How can a binder satisfy a site where aromatic and aliphatic side chains lie among hydroxyls, histidines, acids and exposed loop backbone? That is the problem posed by this target, a DUF1398 domain-containing protein from Actinomycetes.

Target sequence: MFTLAQIDELHARLGRAASLADYMRGLAAIGVVRFDSFLFDGHTEFYGDDGQRLASPAHHEVLTVAEMSDRASVVEHLRRHSDGETSYVEMSEALANSGVEKWVGDTAALTFTYRDRAGKRLLIEHVE

Starting 91-residue minibinder: KKKKKKKKKKRKNFRKNVEESAKFIRKELQEVYDKGSKKVRKKVKKAQKILDEAVEEILKKAKKGSIFLWQFLFQQLVDQPLRLIEKLKKQ

Co-folded model of the target and the binder:
């Protein structure tokens, strides 16, 4: 079981963290087994193994997620952001237009999985 | 020399992206501060410190790895300031 206070404490402590993997391990340590970050508005939902759910606030304006997804477009826009060609918001817009509904963090496997509105896996990345 | 230039450019672009996100949040916090009571202003000052520390730590530590993952981590670190803004703008 985890609380909003534990999430907040983790985020405050993670100002000292070395990596996303450390962040995900910290989430696992407080009982978060999965998180979903939605392109709709950039909020994240944290899930426990007992079905508990907590939601973060929105991180950007509401976007329309395309019904049809395009894996090649997702790969290209992630590359563009990694190369510094796009901001966080610009990347989010591009991914939503490419059909990404959310990315799913598995805190045990240390993976990010990009999914479309139909639940189809578009891409999976190992975090380290 | 070419590798150092490319790495330096990526760091510059990442810094710009983080600072742009922080600028937006700072503007929102300032608006809440200006309209707020003494109690609200104290909470805003705490949120501003969290934001400033998040920027400093992310830019200091983002030397290796994925720019996307570091950007995502930064967005998580500013969750508390964003929650305060959301709560107080609804009032």
């Amino acid at each position: 079981m985890f609380t909003l206070a534990q999430i907040d404490e983790l985020h405050a402590r993670l100002g000292r963290a070395a990596s996303l993997a450390d962040y995900m391990r910290g989430l696992a340590a407080i009982g978060v087994v999965r998180f979903d970050s939605f392109l709709f508005d950039g909020h994240t939902e944290f899930y426990g193994d007992d079905g508990q759910r907590l939601a973060s606030p929105a991180h950007h304006e509401v976007l329309t997620v395309a019904e049809m997804s395009d894996r090649a477009s997702v790969v290209e826009h992630l590359r563009r952001h990694s190369d510094g060609e796009t901001s966080y918001v610009e990347m989010s817009e591009a991914l939503a237009n490419s059909g990404v509904e959310k990315w799913v963090g598995d805190t045990a496997a240390l993976t990010f999985t990009y999914r479309d509105r139909a639940g189809k896996r578009l891409l999976i990345e190992h975090v380290e | 020399k070419k590798k150092k230039k490319k790495k330096k450019k990526k760091r510059k672009n990442f810094r710009k992206n983080v600072e742009e996100s922080a600028k937006f949040i700072r503007k929102e916090l300032q608006e809440v501060y200006d309209k707020g009571s003494k109690k609200v202003r104290k909470k805003v000052k705490k949120a501003q410190k969290i934001l400033d520390e998040a920027v400093e730590e992310i830019l200091k530590k983002a030397k290796k790895g994925s720019i996307f993952l570091w950007q995502f981590l930064f967005q998580q670190l500013v969750d508390q300031p964003l929650r305060l803004i959301e709560k107080l703008k609804k009032q």

The binder's third helix covers the site's nonpolar core, while its first and second helices reach flanking loops. Each design modifies the working design, meaning the best so far. All structures and binding effects here are computed, and would need experiments to confirm them.

## Design 1

Q: What does Phe72Trp/Gln75Asn do in the third helix?

A: The modelled interface deteriorates. Trp72 keeps aromatic packing and adds a hydrogen bond to target Ser37, while the shorter Asn75 trades packing against target Tyr88 for a hydrogen bond. Binder Lys10 loses its salt bridge to target Asp83. Neither replacement can be blamed alone.

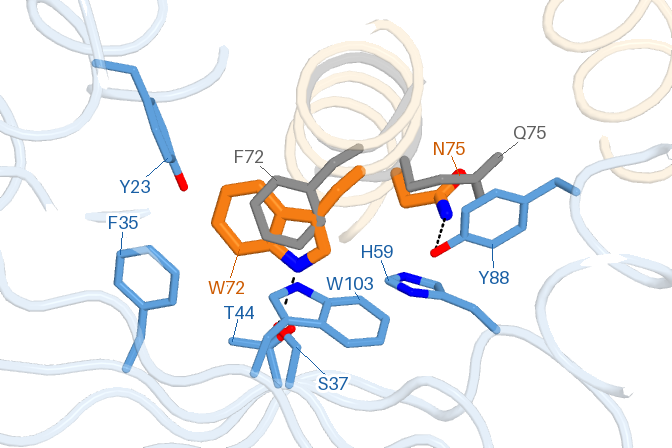
Phe72Trp/Gln75Asn near target Ser37, His59 and Tyr88, with old side chains gray, new ones orange and target residues blue. Here and below, any dashes link polar atoms that lie close in one sampled model; some don't hold up in repeat predictions, and the text doesn't count them.

## Design 2

Q: How does Glu57Tyr/Gln75Ile fare?

A: Predicted affinity falls sharply, and no reliable binding arrangement emerges. Second-helix Glu57 originally rests against target Gly15, and Gln75 against target His59 and Tyr88. A bulky ring or branched hydrocarbon may fit these partly polar surroundings poorly.

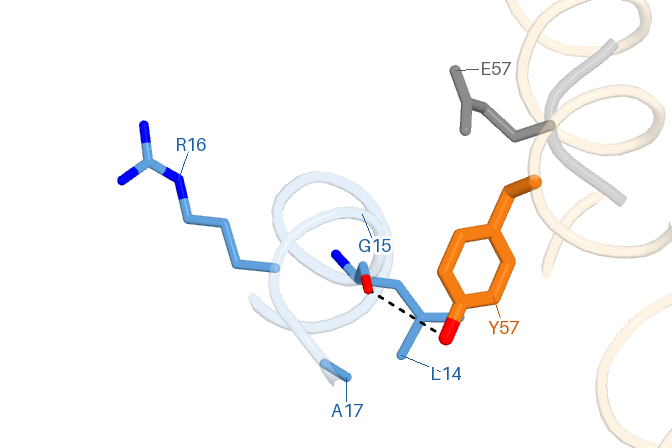
Glu57Tyr beside target Leu14 through Ala17.

## Design 3

Q: What follows from Asn17Leu/Glu57Gln/Phe68Tyr, one replacement per helix?

A: It is expected to reduce affinity. Leu17 gives up a hydrogen bond to the target Thr86 backbone, although Gln57 gains one to target Gly15. Tyr68 loses packing against target Leu78, Trp103, Phe112 and Tyr114, suggesting that a hydroxyl sits badly in this pocket.

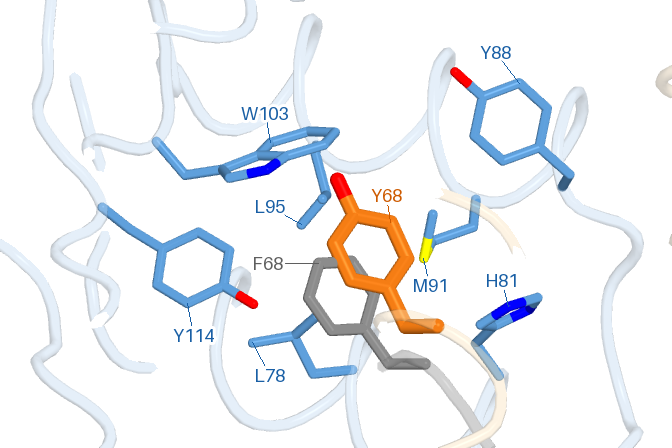
Phe68Tyr among target His81, Met91 and Trp103.

## Design 4

Q: What about Lys61Glu/Leu69Val/Leu82Lys?

A: The modelled interface deteriorates greatly, leaving the binder's placement uncertain. Glutamate cannot donate the hydrogen bonds that Lys61 offers the backbone of target Gly15 and Ala17. Valine may fall short of target Leu20 and Phe112, and lysine brings charge where Leu82 meets target Pro57 and His59.

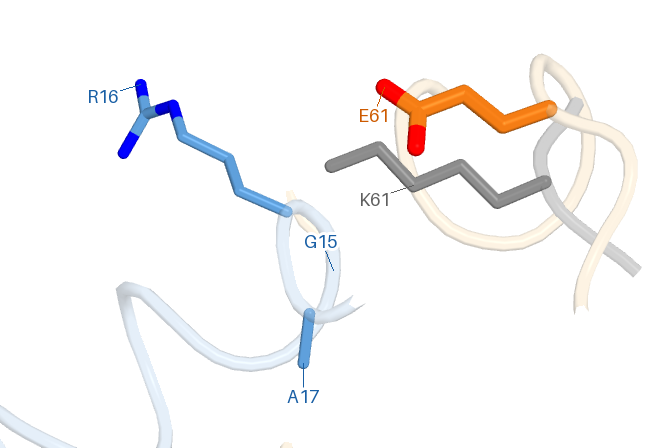
Lys61Glu beside target Gly15, Arg16 and Ala17.

## Design 5

Q: What happens with Lys10Arg/Leu69Tyr?

A: Predicted affinity rises, and both replacements enter the working design. Tyr69 preserves packing against target Leu20 and Phe112, reaches Val127 and hydrogen-bonds to Glu125, so a polar-tipped ring seems suited to this boundary. First-helix Arg10 exchanges the salt bridge with target Asp83 for a hydrogen bond to the target Ser82 backbone.

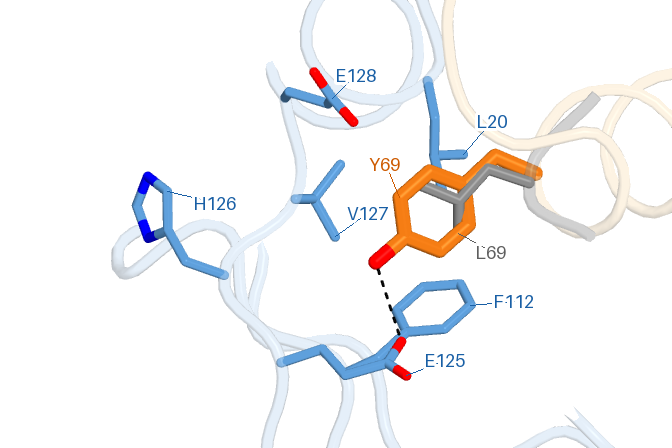
Leu69Tyr near target Leu20, Phe112 and Glu125.

## Design 6

Q: How does Lys6Arg/Lys61Gln/Gln75Arg compare?

A: Predicted affinity falls steeply. Position 6 remains peripheral, and Gln61 loses lysine's hydrogen bonds to target Gly15 and Ala17. Arg75 gains bonds to target Gly42 and Tyr88, so new hydrogen bonds alone do not guarantee progress.

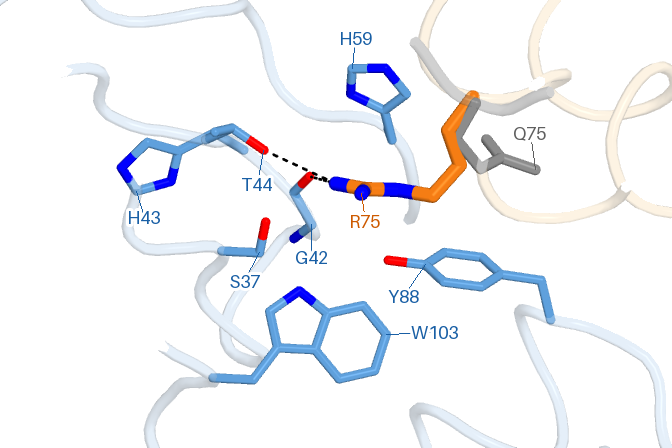
Gln75Arg near target Gly42, His59 and Tyr88.

## Design 7

Q: Where does Gln75Asn/Leu82Glu lead?

A: The modelled interface deteriorates severely, with no dependable structure to inspect. Shortening Gln75 may disturb its hydrogen bond to target His59, while glutamate puts charge where leucine lies against target Pro57.

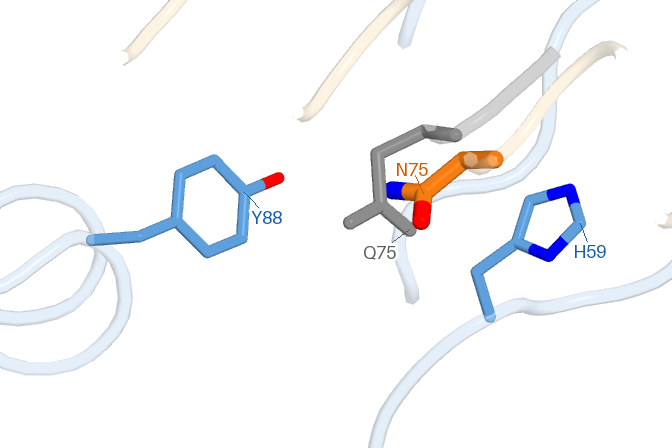
Gln75Asn beside target His59 and Tyr88.

## Design 8

Q: What is the effect of Arg10Lys/Leu73Val/Asp79Ala?

A: It is expected to reduce affinity greatly, and the binder cannot be placed with confidence. Position 10 returns to its starting residue. The other replacements shorten third-helix side chains, possibly sacrificing Leu73's packing against target Leu14, Leu20 and Tyr23 and Asp79's hydrogen bond to target His59.

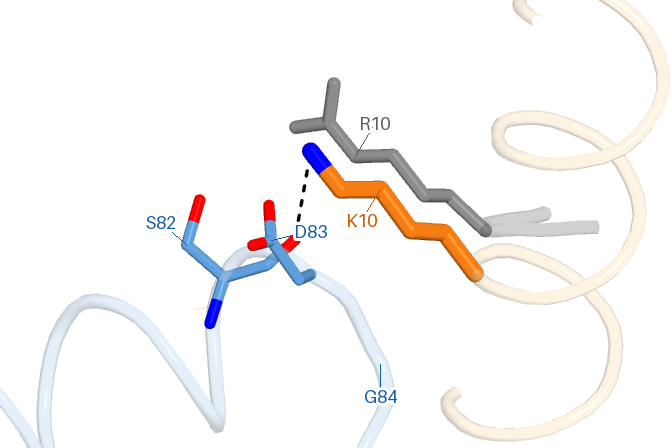
Arg10Lys near target Ser82, Asp83 and Gly84.

## Design 9

Q: And Arg10Tyr/Leu73Val?

A: Predicted affinity falls a long way. Tyr10 touches target Gly84 but lacks arginine's bond to target Ser82. Val73 keeps target Leu14 while losing Leu20 and Tyr23, consistent with this patch needing leucine's reach.

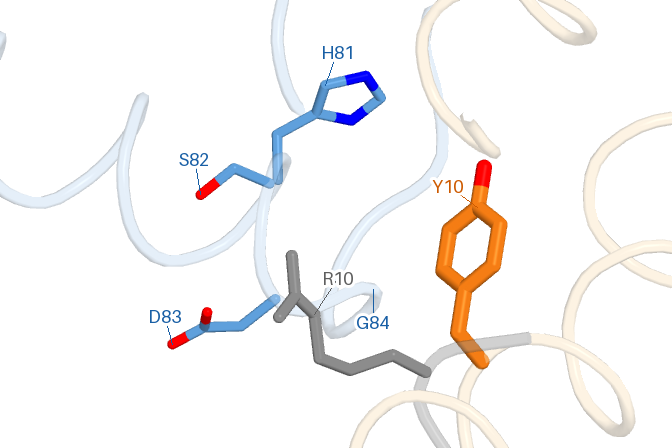
Arg10Tyr beside target His81 through Gly84.

## Design 10

Q: What comes of Arg10Asn/Ser66Tyr/Gln80Tyr?

A: The modelled interface deteriorates markedly, and its geometry is unresolved. Asparagine may be too short to reach target Ser82 as arginine does. The tyrosines add bulk where loop residue Ser66 grazes that same serine and Gln80 meets target Asp8.

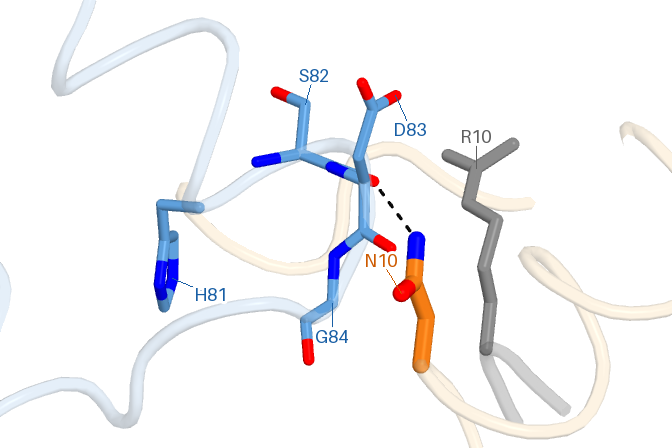
Arg10Asn near target Ser82 and Asp83.

## Design 11

Q: How does the third helix respond to Trp70Tyr/Asp79Gln/Arg83Leu?

A: Predicted affinity falls heavily, without a trustworthy complex to explain why. Leucine cannot reproduce Arg83's salt bridge to target Asp8. Trp70's packing against target Ala18 and Ser19, and Asp79's bond to target His59, may also suffer.

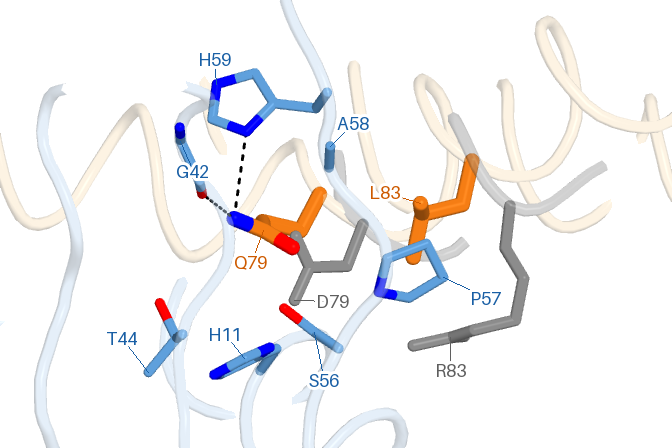
Asp79Gln/Arg83Leu with target His11, Pro57 and His59.

## Design 12

Q: What does Lys6Arg/Glu57Asn/Phe72Trp produce?

A: The modelled interface improves, and all three replacements are kept. Trp72 gives up target Leu20 and Phe112 but gains Tyr23 and hydrogen bonds to Ser37 and Thr44, plausibly because indole combines a broad face with a donor. Asn57 adds bonds to the backbone of target Leu14 and Ala17, while Arg6 makes no lasting contact.

The binder also shifts, bringing second-helix Ile50 and Ala54 onto the target. Since Phe72Trp also appears in design 1, its companions seem to matter.

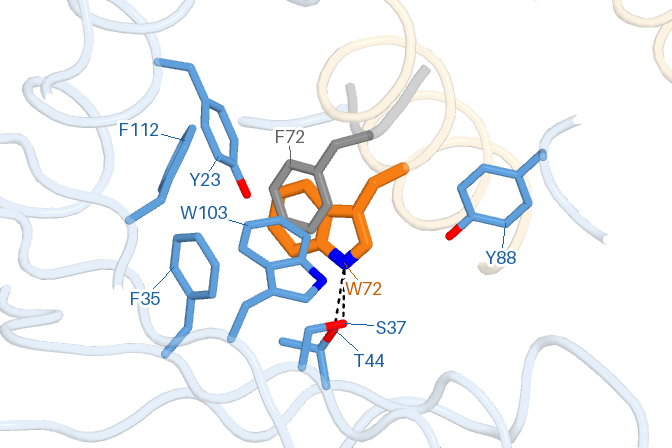
Phe72Trp among target Tyr23, Ser37, Thr44 and Trp103.

## Design 13

Q: What results from Lys61Gln/Ser66Arg/Gln71Glu?

A: It is expected to enhance affinity and becomes the working design. Where serine only brushes the target, Arg66 forms a salt bridge with target Glu125 and hydrogen-bonds to target Ser82 and the Leu78 backbone. Glu71 retains glutamine's contacts with target His81 and Tyr88. Gln61 replaces simple packing with bonds to the backbone of target Ala17 and Ala18. These are absent in design 6, so the intervening shift may enable them.

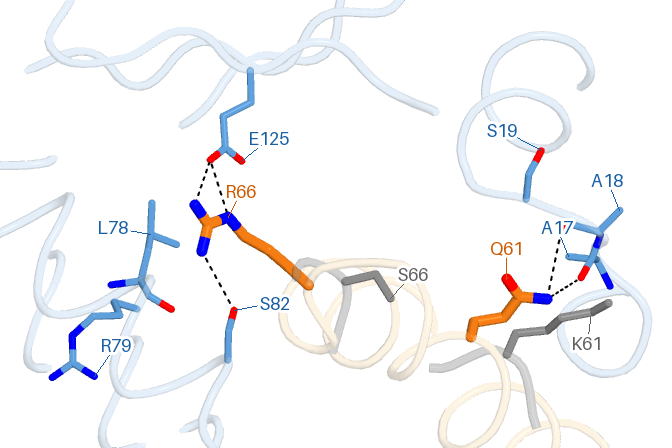
Lys61Gln/Ser66Arg with target Ala17, Ala18, Ser82 and Glu125.

## Design 14

Q: How does Ile58Gln/Gln80Trp turn out?

A: Predicted affinity falls substantially. Second-helix Ile58 lies against target Leu14, a hydrophobic contact that polar glutamine does not maintain. Trp80 merely touches target Asp8, as Gln80 does, finding no new partner for its large ring.

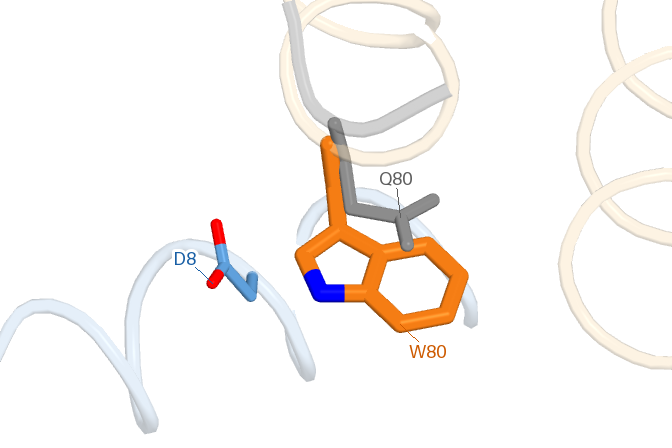
Gln80Trp beside target Asp8.

## Design 15

Q: What changes with Lys7Arg/Phe68Met/Gln80Ala?

A: The modelled interface deteriorates sharply. Met68 keeps target Tyr88, Met91 and Trp103 but loses His81 and Leu95, suggesting that a flexible chain fills the pocket less well than a ring. Ala80 still touches target Asp8 and position 7 stays off the interface, though either could contribute.

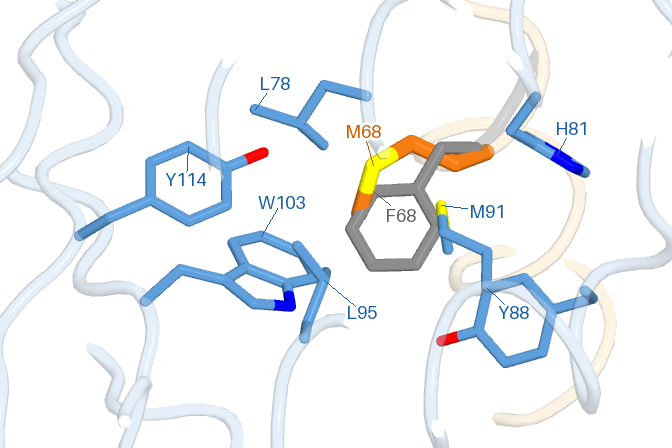
Phe68Met among target His81, Tyr88, Met91 and Leu95.

## Design 16

Q: What does Tyr69Phe/Phe74Tyr/Arg83Asp bring?

A: It is expected to reduce affinity. Phe69 packs as before but, lacking the hydroxyl, loses hydrogen bonds to target Tyr114 and Glu125. Tyr74 leaves target Leu14, and Asp83 forfeits arginine's packing against target Leu4 and salt bridge with target Asp8.

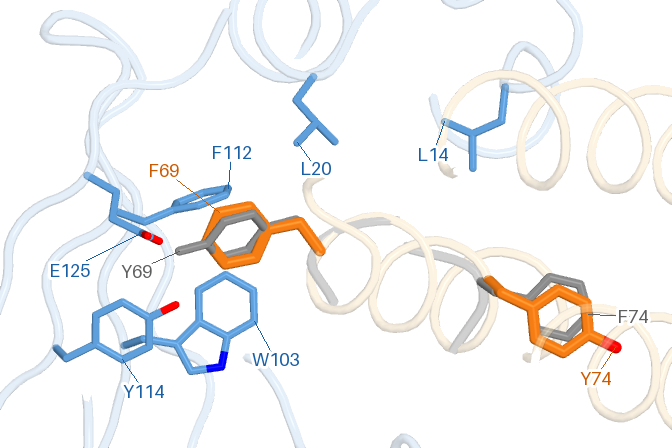
Tyr69Phe/Phe74Tyr with target Leu14, Tyr114 and Glu125.

## What the target wants

Design 13 is the best overall, with a confidently modelled interface and predicted affinity far above the start. It carries Lys6Arg/Lys10Arg/Glu57Asn/Lys61Gln/Ser66Arg/Leu69Tyr/Gln71Glu/Phe72Trp.

Final sequence: KKKKKRKKKRRKNFRKNVEESAKFIRKELQEVYDKGSKKVRKKVKKAQKILDEAVENILKQAKKGRIFYWEWLFQQLVDQPLRLIEKLKKQ

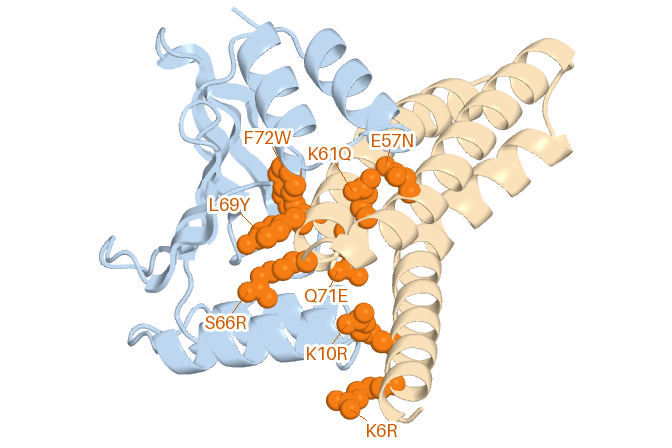
The final complex, with the target pale blue, the binder pale orange and side chains that differ from the start as orange spheres.

Because replacements always come in groups, individual preferences are inferences. The predictions favor an aromatic core on the binder's third helix: phenylalanine at 68, tyrosine at 69 bonding to target Glu125 and, with suitable companions, tryptophan at 72 bonding to target Ser37 and Thr44. Binder Ile58, Trp70, Leu73 and Phe74 supply hydrophobic cover for target Leu14.

Around that core, they favor amides at binder positions 57 and 61 for the target's loop backbone, Gln75 and Asp79 beside target His59, and arginines at 66 and 83 facing target Glu125 and Asp8. They disfavor designs that shorten binder Leu73, replace Phe68 or Gln75, make positions 58, 74 or 82 more polar, or remove the positive charge at 83.